The target is a bacterial four helix bundle protein.

Target sequence: MVLTKGSGVRGQGSVRNRIQSFRDLLVWQKAILLAKEIYGVTSKFPKEEQFGLVSQMRRASVSVSSNIAEGHCRQGAEFRYFLSIARGSLGEVESQLHLAVELRYLSLSDTLVACSLAEEIRKMIVALSKKLTPHPSPLTPAP

Starting nanobody, numbered sequentially along the chain like the target: QVQLQESGGGLVQAGGSLRLSCAASGNTSSIYVMGWYRQAPGKEREFVAAISKRGITVYADSVKGRFTISRDNAKNTVYLQMNSLKPEDTAVYYCASSSTDYWGQGTQVTVSS

Here is the predicted structure of the unmutated complex.
Amino acid sequence: MVLTKGSGVRGQGSVRNRIQSFRDLLVWQKAILLAKEIYGVTSKFPKEEQFGLVSQMRRASVSVSSNIAEGHCRQGAEFRYFLSIARGSLGEVESQLHLAVELRYLSLSDTLVACSLAEEIRKMIVALSKKLTPHPSPLTPAP
Amino acid sequence: QVQLQESGGGLVQAGGSLRLSCAASGNTSSIYVMGWYRQAPGKEREFVAAISKRGITVYADSVKGRFTISRDNAKNTVYLQMNSLKPEDTAVYYCASSSTDYWGQGTQVTVSS
């Protein structure tokens, strides 16, 4: 007579759809941390950069995580395509960090955390892209 | 000028733990990144871990999952909790800050097998 809590679905789409949500991807989680770091380092920039380099860097950093999420939601060959766009945005962020150092808005050491995150994310994008083929190989036979 | 003072090194058996501290003093108001490097005898100094003022952490691959960096911004102090220590972790550990080009004197960590 007691209703079992395991017999009902809590929300018709949320649990089933979220098993493979982009939020479970380590690369997406790291991209969110990169964006937080870019917002942190750009807060040190001169006021005149607010609508210049600050805006551009923040937009590029947000684009990394956004494209990972969009690619995951679309799946298949589109996932690889959006990972390619995310990798491009990552390169933009790295270039802008170097520029900020050349402009003396940041020291090289100020960029250490952002650059380390960017390198981790790049490695993860490359690895994930290799696993996403248009023609998946068949599984090897079980023994 | 910023001064960095490391402490907490010592001798420990493999599998053991140590906690390093680095206190920054002087003109500390703009320190954004603090971190740890290490140098074993005859080797180049290598990155271990860093933490930003936003609390975001990064680690060298060789220490991920074993070491934890943390920061108390009010005290301008960074900590390195080192667990599951291996003989390969034997080195002088140096604190670094983004507001200075200088290293601390370092603290020796020796991990015996």

Every structure and every effect on binding described here is computed, a judgment drawn from a modelled interface rather than a measurement.

## Step 1

Does making S52N, R54K, I56K and S98I in the nanobody raise, lower or preserve binding?

Prediction: It lowers it sharply.

In the template, our best design so far, CDR2 residue S52 hydrogen bonds to target E37, R54 rests against target G40, and I56 lies across target L33, K36, E37, V113 and L117. In CDR3, S98 hydrogen bonds to target D110. The variant cannot be placed reliably, so its contacts are unknown. Charged lysine may suit the partly greasy patch under position 56 poorly. The starting design remains the template.

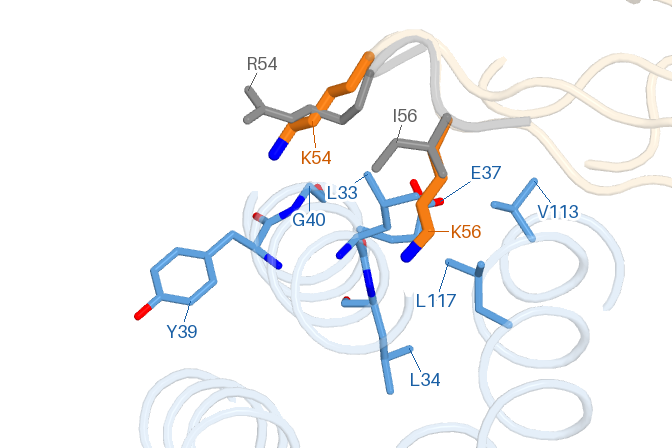
I56K and R54K laid onto the template's pose near target L33, E37 and G40, with old side chains gray, new ones orange and target residues blue. Dashes in these pictures mark polar contacts in a single prediction; the text counts only contacts that most of the models share.

## Step 2

Are V33Y, A50I, R54Q and I56N together likely to strengthen binding?

Prediction: No, they probably weaken it greatly.

The binder's V33, in CDR1, sits against target D110 and V113, while A50, in CDR2, meets target L112. Both grow larger, and position 56 turns polar. Crowding and lost hydrophobic contact are plausible costs, but no dependable pose emerges to show either. The template stays.

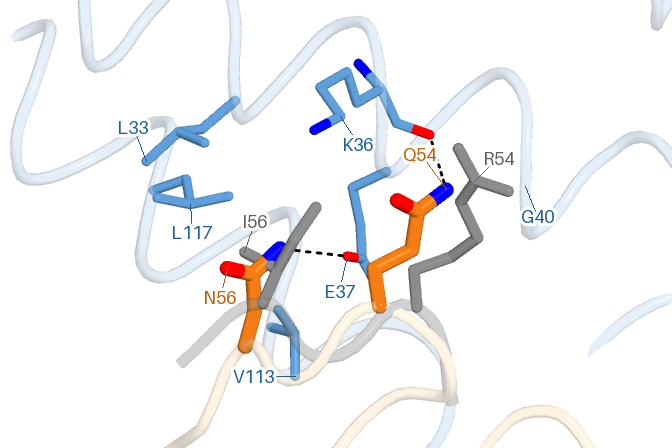
I56N and R54Q with target L33, K36, E37 and G40.

## Step 3

Can a variant with Y32K, A50P, S52E and S98D out-bind the template?

Prediction: No, it falls far short.

CDR1 residue Y32 hydrogen bonds to target E37 and covers G40, V41 and K44. Lysine gives up that ring. Meanwhile, the serines bonded to target E37 and D110 both become acidic, which could repel their former partners. The variant's position is uncertain, and it is dropped.

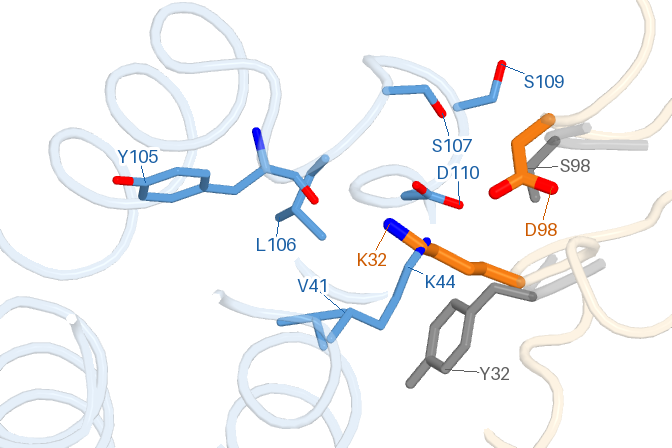
Y32K and S98D laid onto the template's pose beside target V41, K44, S109 and D110.

## Step 4

Do Y32A, A50F, I51L and R54H raise, lower or preserve binding?

Prediction: They lower it by a wide margin.

Alanine at binder position 32 can neither cover target V41 as tyrosine does nor offer E37 a side-chain hydrogen bond. Phenylalanine adds a large ring where A50 meets target L112, while I51 only grazes target V113. Without a trustworthy pose the effects cannot be separated, and none of the changes is kept.

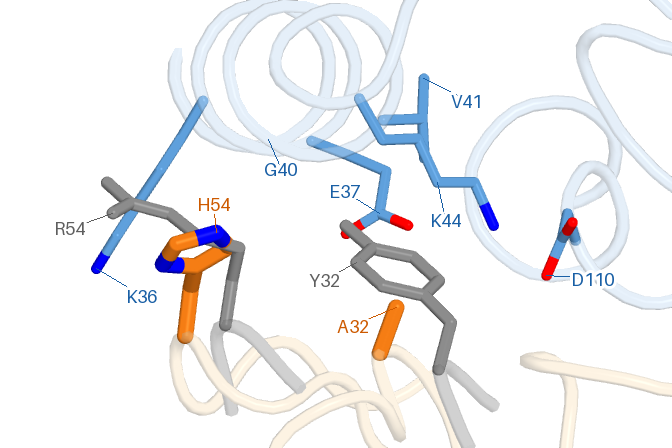
Y32A and R54H with target E37, G40, V41 and K44.

## Step 5

Is the combination of V33M, R54Y, I56Y and Y59H likely to strengthen binding?

Prediction: No, it probably weakens it a great deal.

The binder's Y59 has no lasting contact with the target, but the other positions all touch it. Compact V33 and I56 both lean on target V113, and their bulkier replacements may not fit around it. The modelled complex is too uncertain to check, and the template holds.

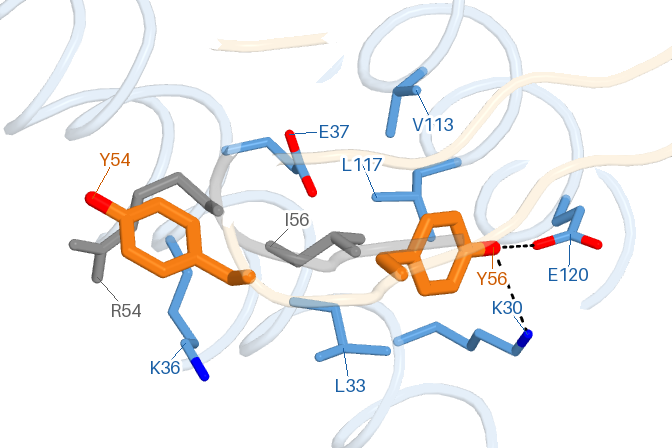
I56Y and R54Y with target L33, K36, E37 and L117.

## Step 6

Can the S52Y variant out-bind the template?

Prediction: No, it falls well short.

Here the loss belongs to a single change. The binder's small S52 hydrogen bonds to target E37 while tucked against V113. Tyrosine also has a hydroxyl, but carries it at the far end of a bulky ring. The variant finds no convincing placement, which suggests that this spot needs a short side chain. Serine stays.

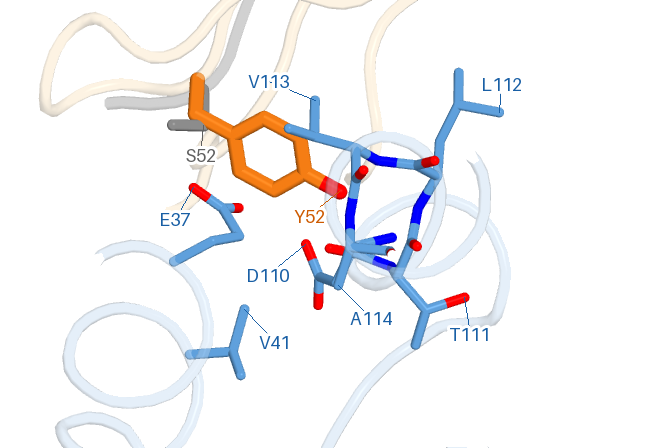
S52Y laid onto the template's pose near target E37, D110 and V113.

## Step 7

Does the set Y32H, I51L, S52E and I56K raise, lower or preserve binding?

Prediction: It lowers it steeply.

Binder residues Y32, S52 and I56 all touch target E37, and all change at once. Glutamate at 52 would put a like charge beside it, and lysine at 56 would bring charge to target V113 and L117. Either could hurt, though the pose is unresolved. The template is unchanged.

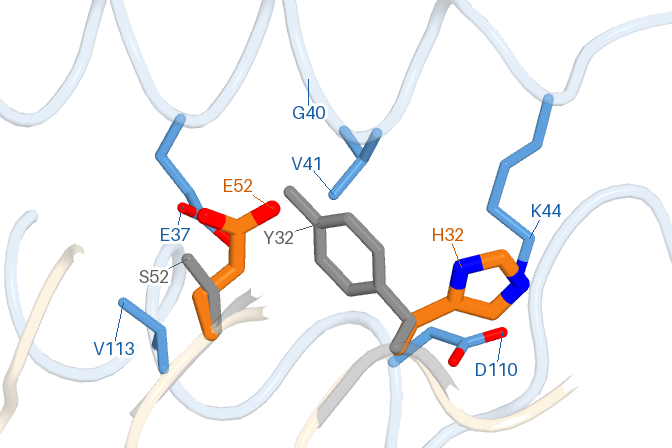
Y32H and S52E laid onto the template's pose around target E37, V41 and V113.

## Step 8

Are Y32W, V33F, Y59V and S98P likely to strengthen binding?

Prediction: No, they probably weaken it severely.

Neighboring CDR1 residues both grow, where the template already lies against target V41, D110 and V113. Proline at binder position 98 removes the hydroxyl bonded to target D110 and restricts the CDR3 backbone. A poorer fit is a reasonable guess, but the model offers no firm arrangement. These changes are discarded.

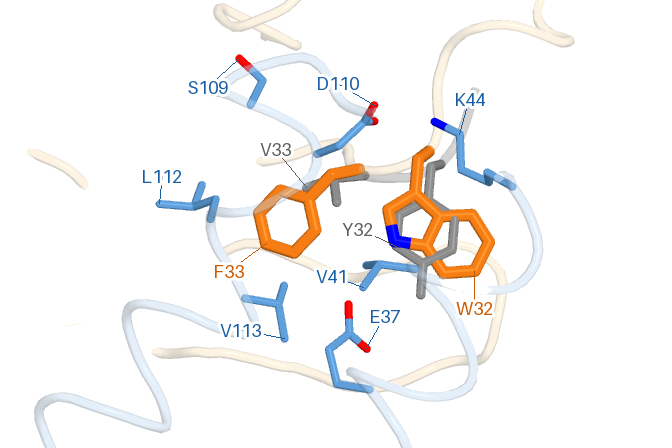
Y32W and V33F laid onto the template's pose beside target E37, V41, D110 and V113.

## Step 9

Can the variant carrying Y32N, I56R, V58I and Y59S out-bind the template?

Prediction: No, it trails far behind.

In CDR2, V58 touches target V113 and S116, and isoleucine is a modest enlargement. Asparagine at binder position 32 loses the ring but can still hydrogen bond. Arginine at 56 is a harsher swap, long and charged where isoleucine covers hydrophobic surface. With no reliable pose, we cannot blame any one change. The template stays.

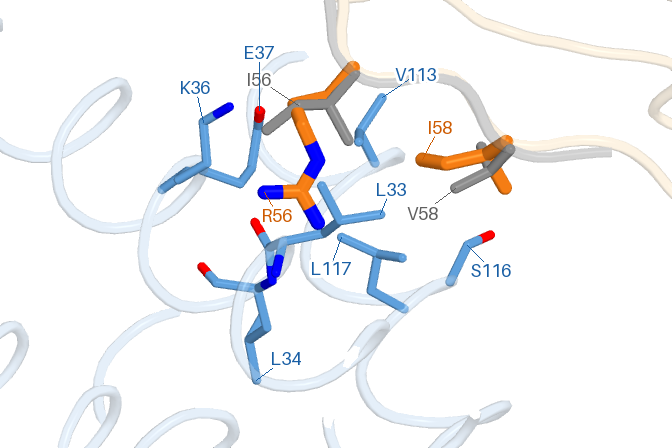
I56R and V58I laid onto the template's pose near target L33, V113, S116 and L117.

## Step 10

Do Y32F, I51G, R54Y and I56L raise, lower or preserve binding?

Prediction: They lower it heavily.

Even mild-looking swaps can matter. Phenylalanine keeps the ring of the binder's Y32 but has no hydroxyl for target E37. Leucine branches differently from I56, and glycine at 51 could loosen CDR2. Where this variant sits is unclear, so the cause remains open, and it is set aside.

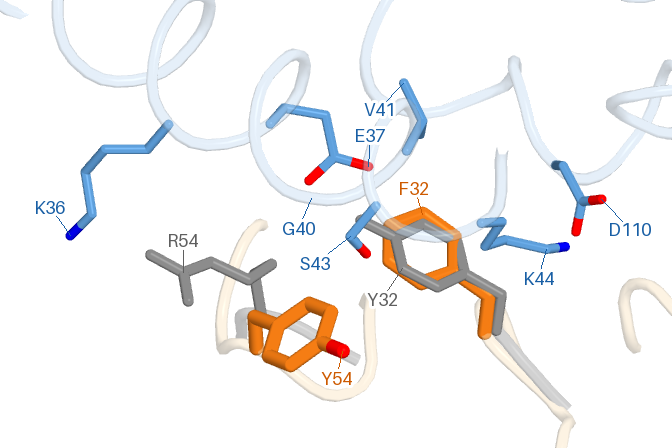
Y32F and R54Y laid onto the template's pose with target K36, E37, G40 and V41.

## Step 11

Is making Y32R, S52Y, R54K and V58Q likely to strengthen binding?

Prediction: No, it probably weakens it drastically.

This set includes S52Y, which is predicted to be very damaging alone, and the other changes do not rescue it. Glutamine also puts a polar group where the binder's V58 meets target V113. No credible complex results, so the starting design is still the template.

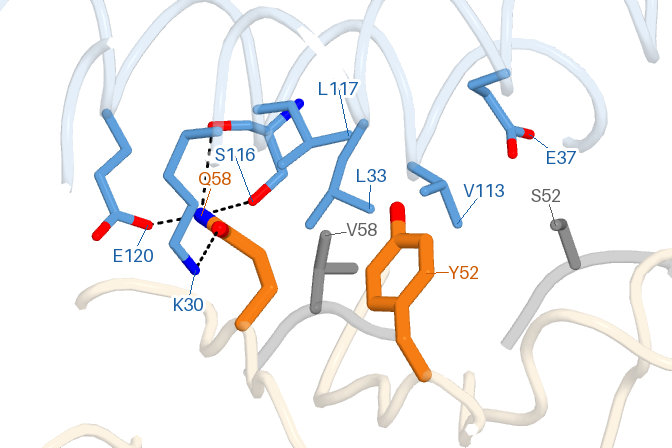
V58Q and S52Y with target E37, V113, S116 and L117.

## Step 12

Can a variant with G55D, V58I, S98G and S99G out-bind the template?

Prediction: Yes, it can.

The binder's I58 keeps valine's contacts with target V113 and S116 and also reaches L112. In CDR3, G98 gives up the hydrogen bond to target D110 and just brushes S109, but G99 gains a backbone hydrogen bond to S109. Position 55 stays out of steady contact.

Wider hydrophobic coverage and a more flexible CDR3 may both help, though neither is tested alone. V58I also appears in step 9, so it is no guarantee of a gain. All four changes enter the new template.

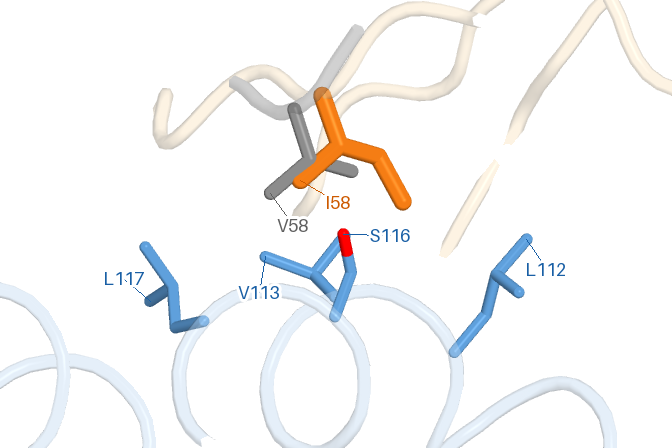
V58I with target L112, V113, S116 and L117.

## Step 13

Do Y32R, A50L, G98P and D101Y raise, lower or preserve binding?

Prediction: They lower it greatly.

In the new template, Y32 hydrogen bonds to target E37 and touches G40, V41 and D110. The other changed residues make only light contact, A50 with target L112 and V113, and G98 and D101 with target S109. Light contact need not mean spare room, and proline could stiffen CDR3 unhelpfully. The variant has no settled position, and the step 12 template stands.

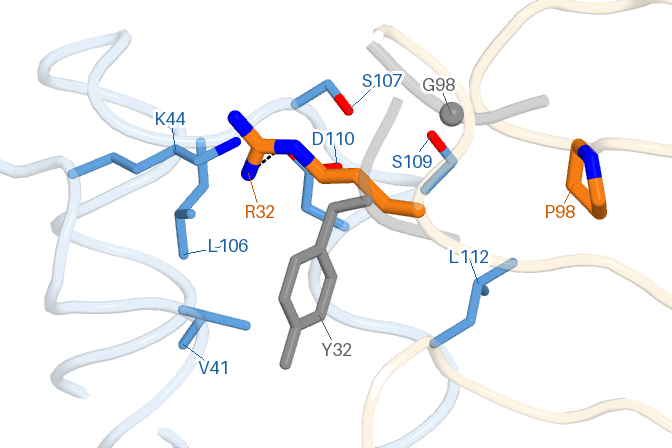
Y32R and G98P with target V41, K44, S109 and D110.

## Step 14

Are R54E, I56F, I58N and G99Y likely to strengthen binding?

Prediction: No, they probably weaken it sharply.

Both binder isoleucines on target V113 are replaced, one by a ring and one by a polar amide. Position 54 turns acidic near target E37, and tyrosine could disturb the backbone bond from G99 to target S109. These remain suspicions, since the pose is unreliable. Nothing carries forward.

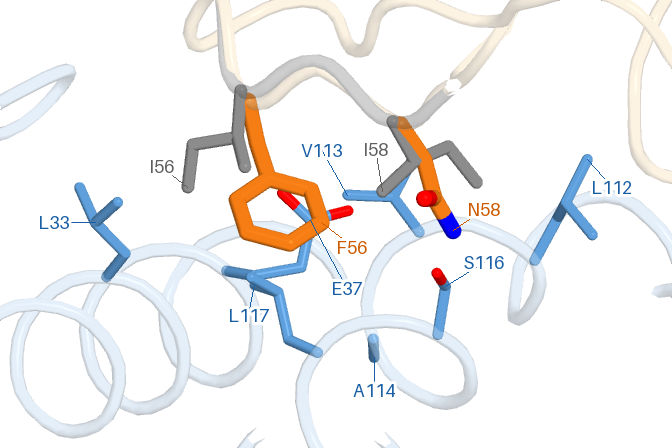
I56F and I58N laid onto the template's pose near target E37, L112, V113 and L117.

## Step 15

Can the Y32A, R54K, I56R and G98K variant out-bind the template?

Prediction: No, it falls a long way short.

Extra positive charge might seem to suit target E37 and D110. However, the binder's I56 also lies against target K36 and V113, less welcoming neighbors for arginine, and alanine at 32 removes a side-chain bond to E37. The variant cannot be positioned with confidence, and the template remains.

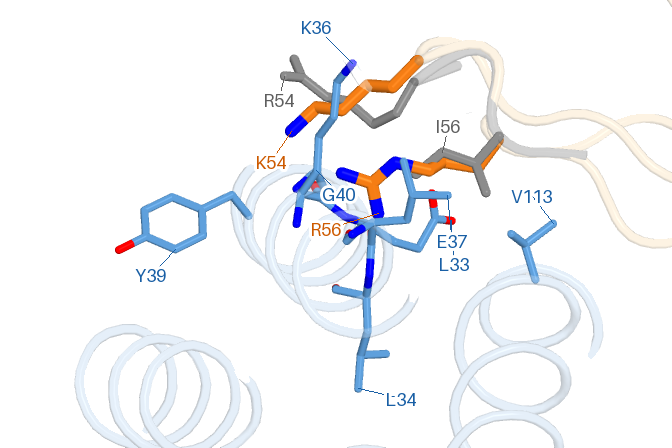
I56R and R54K laid onto the template's pose beside target K36, E37, G40 and V113.

## Step 16

Does Y32N raise, lower or preserve binding?

Prediction: It raises it.

The binder's N32 loses tyrosine's contact with target G40 and V41, but keeps a hydrogen bond to E37 and adds one to the backbone of D110. Elsewhere, binder R54 gains a salt bridge with target E37. These polar gains appear to outweigh the lost ring in this setting. The same change is part of step 9's large predicted loss, so its companions or background probably matter there. N32 joins the template.

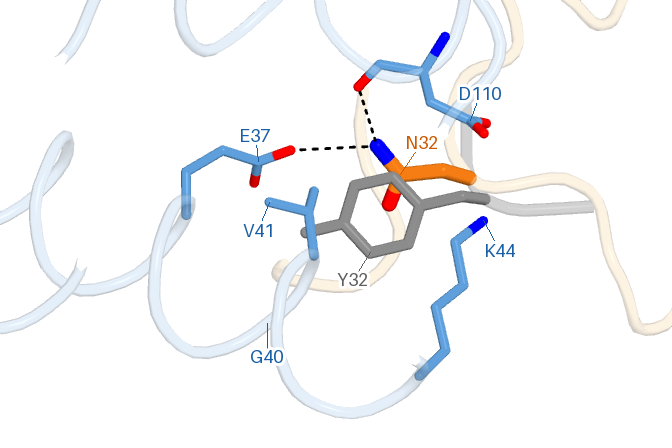
Y32N with target E37, G40, V41 and D110.

## Step 17

Are S30T, A50T, I58T and G99R likely to strengthen binding?

Prediction: No, they probably weaken it greatly.

The binder's T58 still touches target V113 and S116 but no longer reaches L112. Position 50 shifts its faint contact from L112 to V113, and position 30, in CDR1, loses its fleeting touch on target K44 and D110. R99 keeps the backbone bond to target S109. Uncovering L112 may contribute, but these small shifts do not fully explain so large a drop. We keep the step 16 template.

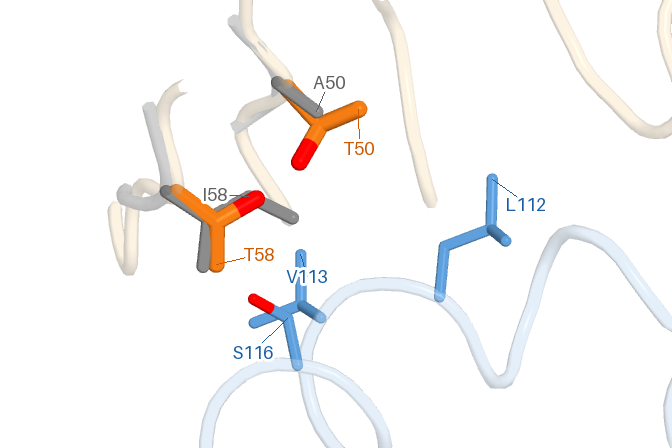
I58T and A50T with target L112, V113 and S116.

## Step 18

Can a variant with N32Y, R54V, I56V and T57A out-bind the template?

Prediction: Yes, it can.

The restored Y32 keeps a hydrogen bond to target E37, covers G40, V41, K44 and D110, and bonds to the backbone of V41 instead of D110. The binder's V54 gives up arginine's salt bridge but rests on target E37 and G40, with a backbone hydrogen bond to K36. V56 lets go of target L33 while keeping K36, E37 and V113. Position 57 still has no steady contact, and I58 now extends to target L117.

Smaller CDR2 side chains may let the binder settle closer, with room for tyrosine's ring. The changes arrive together, so none gets sole credit, and all are kept.

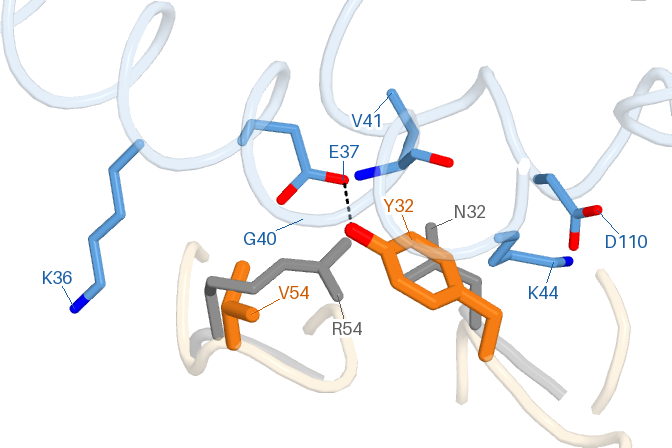
N32Y and R54V with target K36, E37, G40 and V41.

## The resulting design

The step 18 variant is the best overall. It is predicted to bind far better than the start, with a confidently modelled interface, and differs from it by R54V, G55D, I56V, T57A, V58I, S98G and S99G.

Final sequence: QVQLQESGGGLVQAGGSLRLSCAASGNTSSIYVMGWYRQAPGKEREFVAAISKVDVAIYADSVKGRFTISRDNAKNTVYLQMNSLKPEDTAVYYCASGGTDYWGQGTQVTVSS

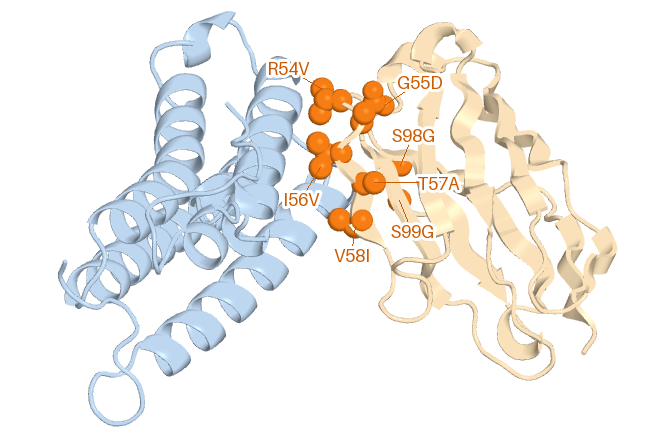
The whole final complex, with the target pale blue, the binder pale orange and side chains that differ from the start as orange spheres.

## What this target wants

The predictions favor hydrogen bonds to target E37 from binder positions 32 and 52. Position 52 does best as a small serine. Position 32 can use asparagine or tyrosine, with the preference apparently depending on its neighbors.

They also favor compact, branched hydrophobic side chains: V33 and V56 against target V113, V54 against E37 and G40, and I58 across L112, V113, S116 and L117. Framework residue K64 keeps a salt bridge with target E120, though it is never varied. Glycines at binder positions 98 and 99 accompany a predicted gain.

The clearest thing to avoid is tyrosine at binder position 52. Larger residues at 33 or 50, charged or aromatic ones at 56, and polar ones at 58 also appear only in variants predicted to bind far worse. Those always come with other changes, so they are cautions rather than firm rules.